Interviewer: The target is a pyridoxamine 5'-phosphate oxidase family protein from Actinomycetes: MSIPVDPADLRQALADFDSGYLLTTSSPQVKVVTVDPVAGDDGTLRIAGPGRGTLRNLAENPTVTVVFPPRERHGYTLLVDGTATTDGEDVLVTATAAVLHRPAAHADGPLPPEGCGHDCAPIGG

The starting antibody Fv is: VH: QVQLQQSGPRLVRPSQTLSLTCAISGDSVSSRGVGWSWIRQSPSRGLEWLGRTEYRNEWFNDYAVSVKSRITVNPDTSRNQFTLQLNSVTPEDTALYYCARDTTILVELRFDYWGQGTLVTVSS VL: QSALTQPASVSGSPGQSITISCTGTSSDVEDLAMVSWYQQHPDKAPKVLLYDVSERPSGVSSRFSGSKSGNTASLTISGLQAEDQADYHCSSLAGLYKVVFGGGTKLTVL

In silico complex, binder last:
């Protein structure tokens, strides 16, 4: 289940998320690094120093996805697609699309507050 | 206990601005994790969410597409209240208007406390 | 016209079970998301009955249950009682921090 998010609204949307993951590629493996982007009002995300491997990938392929996992189990994931440019060691992502995504298996609502729902089994037992 | 008390005129002429106030007790208009909505109800259209305000390190507003060009929802922290302004009203804006507290757990709006309702008639 | 369609009325006898449906009908509500149900007695404000399809707030009877299949959500009331006679409204997420309501269903208990 996907709910479109206007890139101009990313700063408001990010208020419900913590760290994300920046995905970059040059081939054949996707490189994933944990990031704490700062959203502008213009559909941009600024990422401080994501590392030389990421910068090398961006030099060959500027297409990126940033993934923000939900704070709560079975909540929405924010997926941001865009293109990236570099500024020294920093990265500026210009978002072209964003969605809130929740798998169909989780559409029946959050797990009960006191434990796992139908998707898990007791450990040790 | 959270309580919402509405006030404002009950008769408004076409083309004027409809203004309503919702005073909050038992909570703060700037409380984190909640927002403050206006919802109206008419026999022909049922319940319609109109818009909201919420504090998250700064103030955010969200408005229904159908009224976005005419609506403003403003918080007032000094009086612990929030207001509805709906410009350029027509008789189709005649409805029972409610204020409500909404709970914003990751994009979900649930309305757990409601004001008493104000029936507003738009007529010449 | 409401983006969510509910039957205008439903009736049942004490002790029976009834179901009220809520179906998305516009391009803006292509899949139901974060469905909530509200109960409204005459001359009273609505009261949240269920949220996130099936979750019950504290104090809401387990006689009220919810489900969703495709673009249709359902509220089921088991063991129908006279005090269940009310209007019932569904709502769905309609974008970032936006919600739409159904047209409402009047439940009559015979």

Designer: Every structure and outcome here is computed, and none has experimental confirmation.

Interviewer: Numbering sequentially along each chain, the first step combines light Glu55Ile and Tyr97Gln. My colleague wonders whether it binds better or more poorly. Your opinion?

Designer: More poorly, by prediction. Light Tyr97 rests against target Gln12 and hydrogen-bonds to target Asp16, while light Glu55 has no steady contact. The variant cannot be placed reliably, and neither replacement can be blamed alone. The start remains our template.

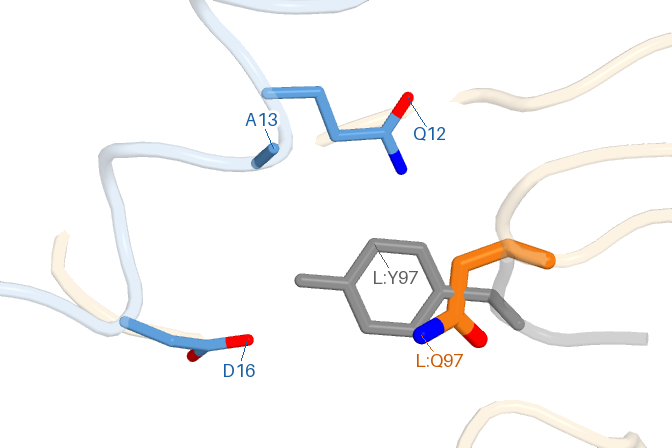
Light Tyr97Gln, with the old side chain gray, the new one orange, and target Gln12, Ala13 and Asp16 blue. Each close-up shows one of several predicted models, with close polar atoms joined by dashes; the text follows the consensus of the predictions, so the two can differ.

Interviewer: Would heavy Glu58Ala bind any differently from the template?

Designer: Yes, it is predicted to bind more weakly. Glu58 forms a salt bridge with target Arg11, which alanine cannot do. That probably explains the drop, though the variant's position is uncertain.

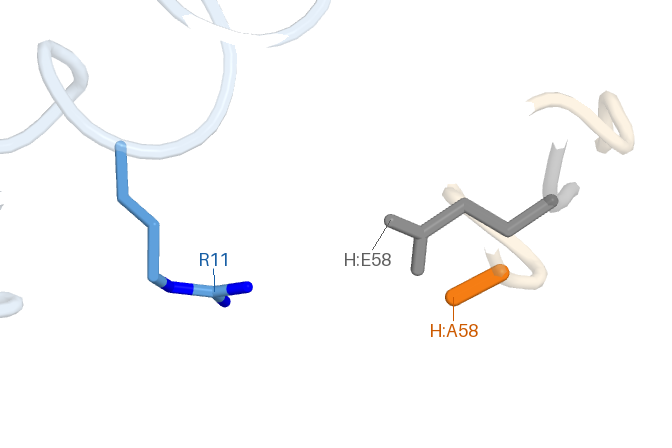
Heavy Glu58Ala with target Arg11.

Interviewer: Summarise the consequence of heavy Arg56Lys.

Designer: Greatly enhanced predicted binding, making this the new template. Lysine keeps arginine's salt bridge to target Asp16, adds a hydrogen bond to the backbone of target Gln12, and lies against Gln12, Ala15 and Asp16. The slimmer cation seems to fit this helix better. Light Met34 loses its packing against target Tyr76.

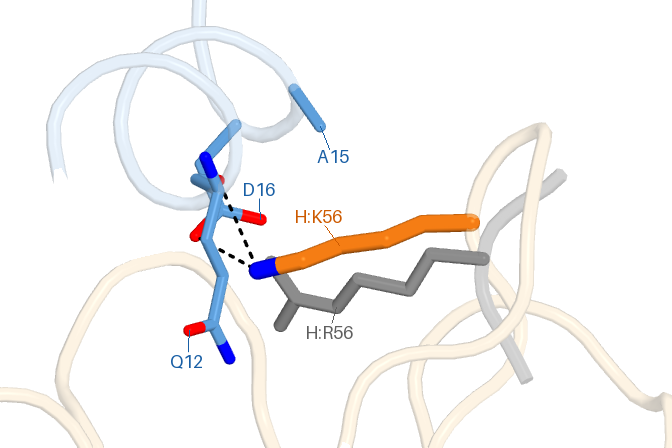
Heavy Arg56Lys with target Gln12, Ala15 and Asp16.

Interviewer: Would light Tyr97Thr outcompete that template?

Designer: No, it would be expected to lose. The tyrosine ring leans on target Gln12, which threonine hardly reaches. The binder shifts, and new contacts from heavy Leu106 and light Leu96 apparently fail to make up for the ring.

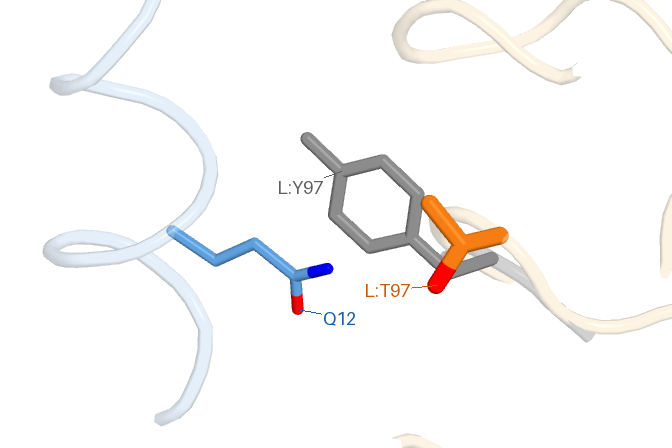
Light Tyr97Thr with target Gln12, the old binder overlaid on the new pose.

Interviewer: Is the effect of heavy Lys56Met on affinity positive, negative or null?

Designer: Negative, as modelled. Methionine keeps only the contact with target Ala15, losing the salt bridge and backbone hydrogen bond, and the binder moves. Similar length seems insufficient without the charged tip.

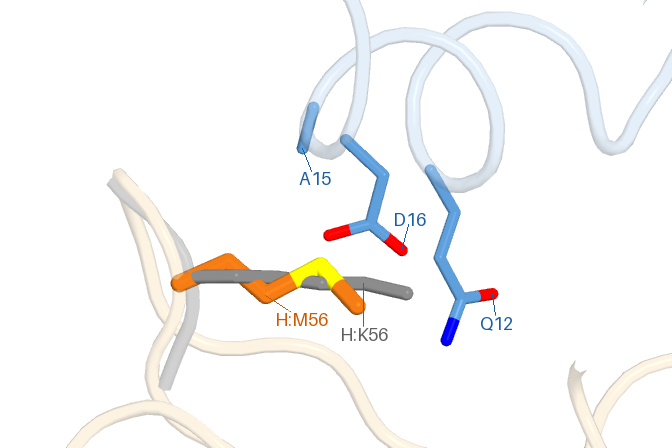
Heavy Lys56Met with target Gln12, Ala15 and Asp16, the old binder overlaid on the new pose.

Interviewer: What should I tell my colleague about heavy Phe60Ile with light Gly95Thr?

Designer: That predicted binding is poorer. Phe60 covers target Arg11 and Gln12, whereas isoleucine reaches only Gln12. Light Thr95 meets target Pro4 and its neighbours gain hydrogen bonds, but in the shifted pose heavy Lys56 loses its backbone hydrogen bond and its contact with target Ala15. Either replacement could be responsible.

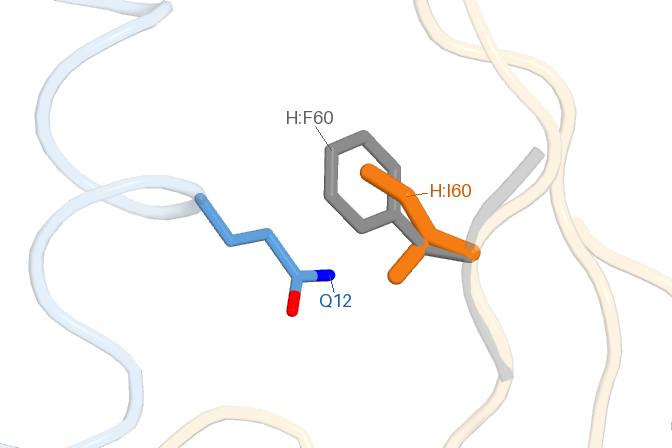
Heavy Phe60Ile with target Gln12, the old binder overlaid on the new pose.

Interviewer: Would light Leu32Tyr with light Leu96Val change binding?

Designer: Essentially no, in the prediction, so the template stays. Position 32 has no lasting contact either way, and valine sits against target Val5 as leucine does, preserving a hydrophobic pairing.

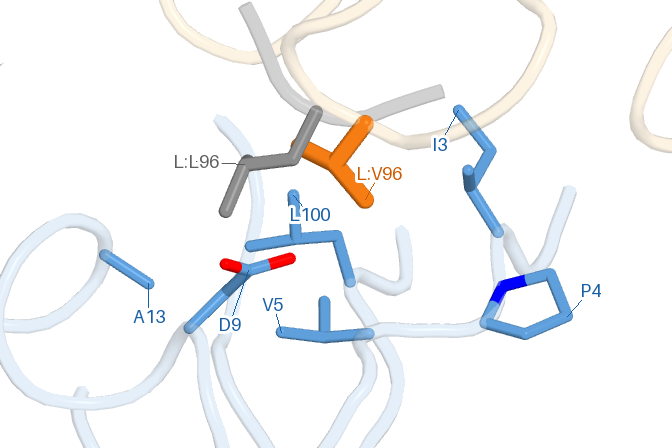
Light Leu96Val with target residues including Val5, Asp9 and Ala13.

Interviewer: Sum up heavy Glu58Asp with light Leu96Asn.

Designer: Greatly reduced computed binding. The shorter aspartate still bridges to target Arg11, while asparagine gives up target Val5 and only grazes Asp9. The binder shifts, and heavy Val107 leaves target Tyr76. Shorter reach or lost packing may matter, but this step cannot separate them.

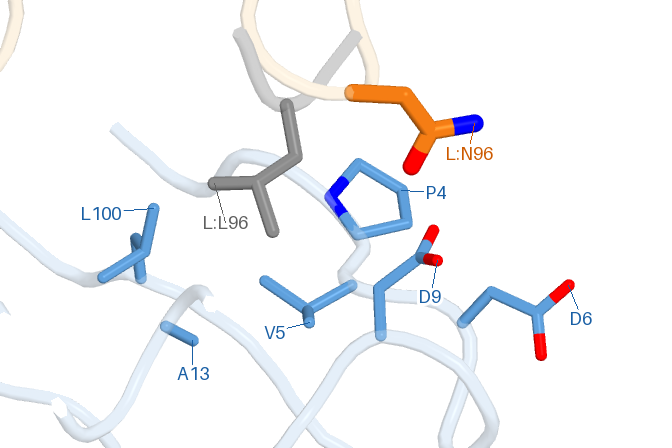
Light Leu96Asn with target residues including Val5, Asp6 and Asp9.

Interviewer: Would heavy Lys56Leu with heavy Glu58Thr outcompete the template?

Designer: No, it is predicted to lose by a wide margin. Leucine retains only target Ala15, and threonine just brushes target Arg11. Both salt bridges to the helix disappear, a likely reason for the loss.

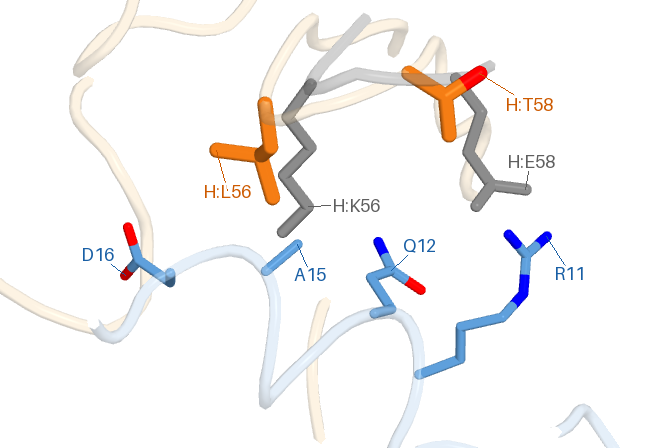
Heavy Lys56Leu and Glu58Thr with target Arg11, Gln12, Ala15 and Asp16.

Interviewer: Is heavy Ile105Asp positive, negative or null for affinity?

Designer: Negative, by prediction. Neither side chain at this CDR-H3 position touches the target consistently, so the contacts do not explain the result.

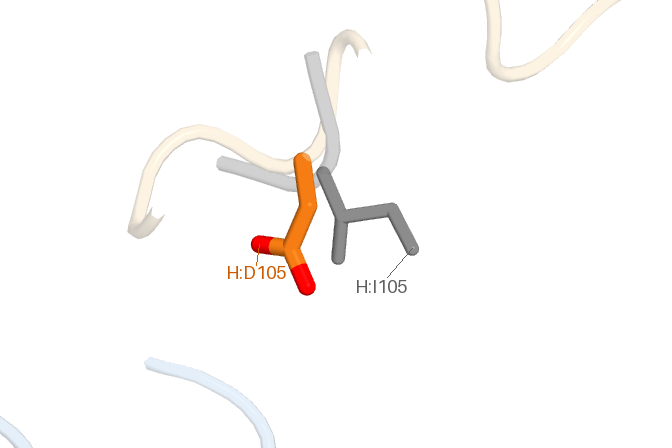
Heavy Ile105Asp, the old binder overlaid on the new pose, with no target residue close enough to draw.

Interviewer: My colleague asks whether light Met34Leu with light Leu96Ser binds better or worse. Your view?

Designer: It is predicted to bind more strongly, and both replacements enter the template. Met34 only skims target Tyr76 and Arg102, whereas leucine settles against hydrophobic Met1 and Ile3 on a target strand. Serine trades packing on target Val5 for hydrogen bonds to Asp9 and the Asp6 backbone, which seems to suit that acidic loop. The pose shifts, and heavy Glu54 gains a hydrogen bond to target Gln12. The credit belongs to the pair.

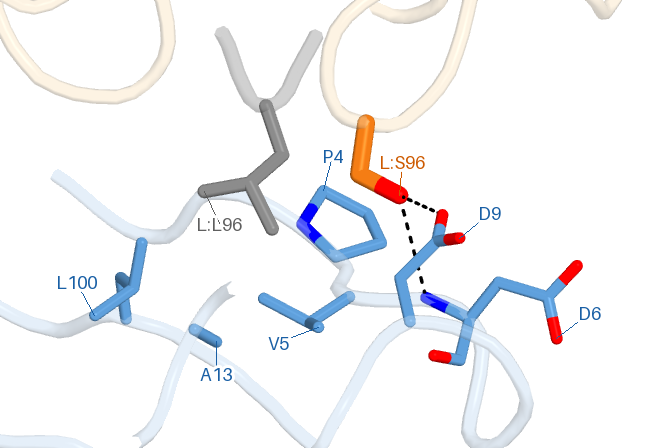
Light Leu96Ser with target residues including Val5, Asp6 and Asp9.

Interviewer: Would heavy Glu58Asn bind any differently from this template?

Designer: Yes, more weakly, as modelled. Neutral asparagine loses the salt bridge to target Arg11 and finds no steady partner, again suggesting that the negative charge matters.

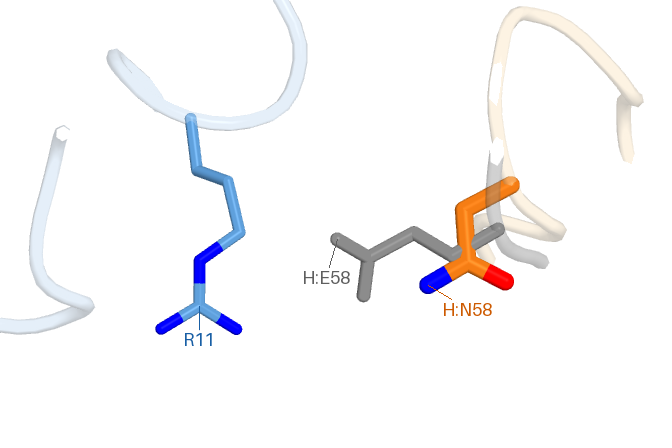
Heavy Glu58Asn with target Arg11.

Interviewer: Summarise heavy Lys56His with heavy Val107Tyr.

Designer: Reduced predicted binding. Valine scarcely reaches target Leu100, while tyrosine spreads across Ile3, Tyr76 and Leu100. Histidine keeps target Ala15, but loses Gln12 and offers Asp16 a hydrogen bond in place of the salt bridge. Losing lysine may outweigh the extra packing, though neither replacement is isolated.

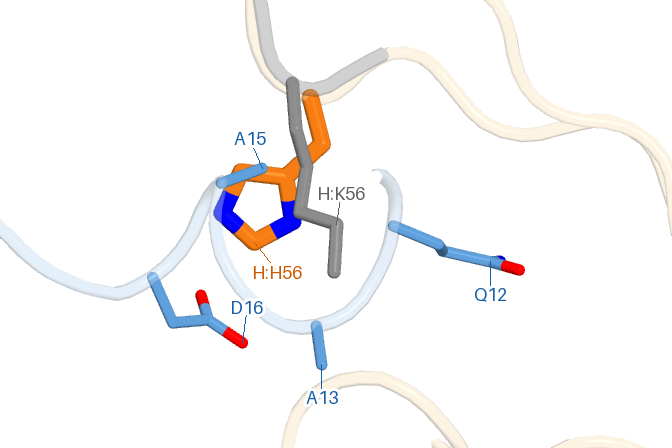
Heavy Lys56His with target Gln12, Ala13, Ala15 and Asp16.

Interviewer: Would heavy Lys56Asn outcompete the template?

Designer: No, it is expected to fall far behind. Asparagine touches target Ala15 and hydrogen-bonds to Asp16, but the salt bridge and Gln12 contacts vanish and the binder moves. It probably lacks both the charge and the reach.

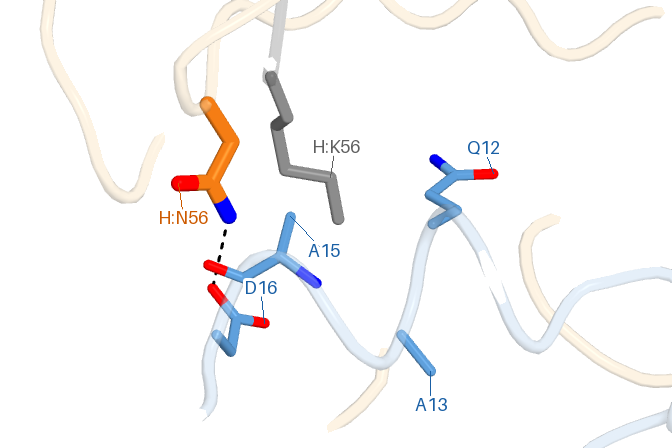
Heavy Lys56Asn with target Gln12, Ala13, Ala15 and Asp16.

Interviewer: Is the effect of heavy Phe60Glu positive, negative or null?

Designer: Strongly negative for predicted affinity. Phenylalanine lays a broad ring against target Arg11 and Gln12, a surface glutamate presumably cannot supply. The variant has no dependable pose to confirm that.

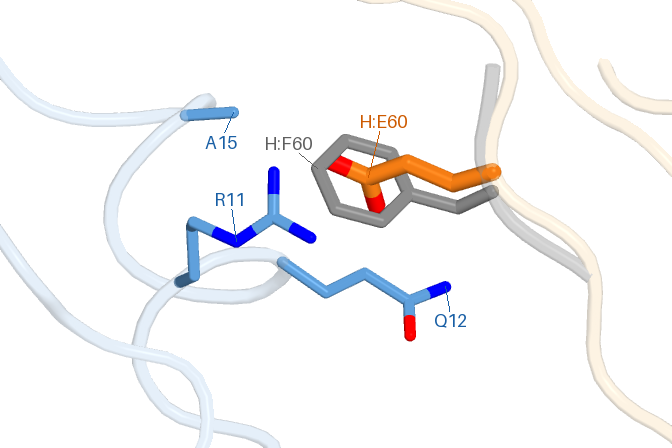
Heavy Phe60Glu with target Arg11, Gln12 and Ala15, the variant overlaid on the earlier pose.

Interviewer: Which variant ranks highest overall?

Designer: The one carrying heavy Arg56Lys, light Met34Leu and light Leu96Ser. It has a confidently predicted interface and ranks far above the start: VH: QVQLQQSGPRLVRPSQTLSLTCAISGDSVSSRGVGWSWIRQSPSRGLEWLGRTEYKNEWFNDYAVSVKSRITVNPDTSRNQFTLQLNSVTPEDTALYYCARDTTILVELRFDYWGQGTLVTVSS VL: QSALTQPASVSGSPGQSITISCTGTSSDVEDLALVSWYQQHPDKAPKVLLYDVSERPSGVSSRFSGSKSGNTASLTISGLQAEDQADYHCSSLAGSYKVVFGGGTKLTVL

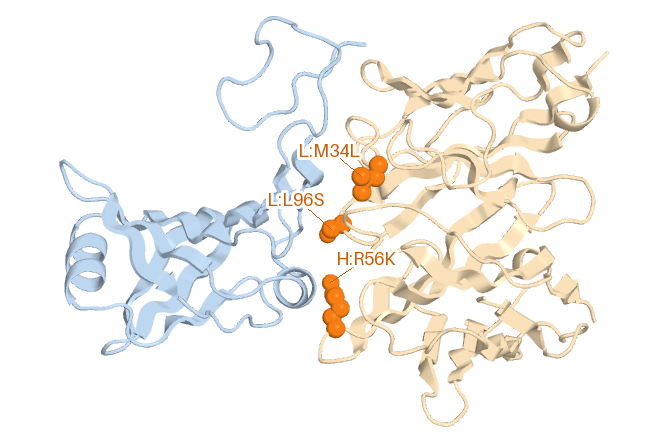
The final complex, target pale blue and binder pale orange, with side chains that differ from the start as orange spheres.

Interviewer: What does this target want from a binder?

Designer: The predictions favor a CDR-H2 that matches the target helix in charge and shape: lysine at heavy 56 for Asp16, glutamate at heavy 58 for Arg11, and phenylalanine at heavy 60 across Arg11 and Gln12. Target Gln12 also takes hydrogen bonds from heavy Glu54 and Asp62, and packing from the ring of light Tyr97. As a pair, hydrophobic leucine at light 34 and small, polar serine at light 96 suit the target's first strand and adjoining loop.

They disfavor neutral residues at heavy 56 or 58, the bulkier arginine at heavy 56, acids at heavy 60 or 105, and giving up the ring at light 97. Extra contacts elsewhere are no dependable substitute for those on the helix.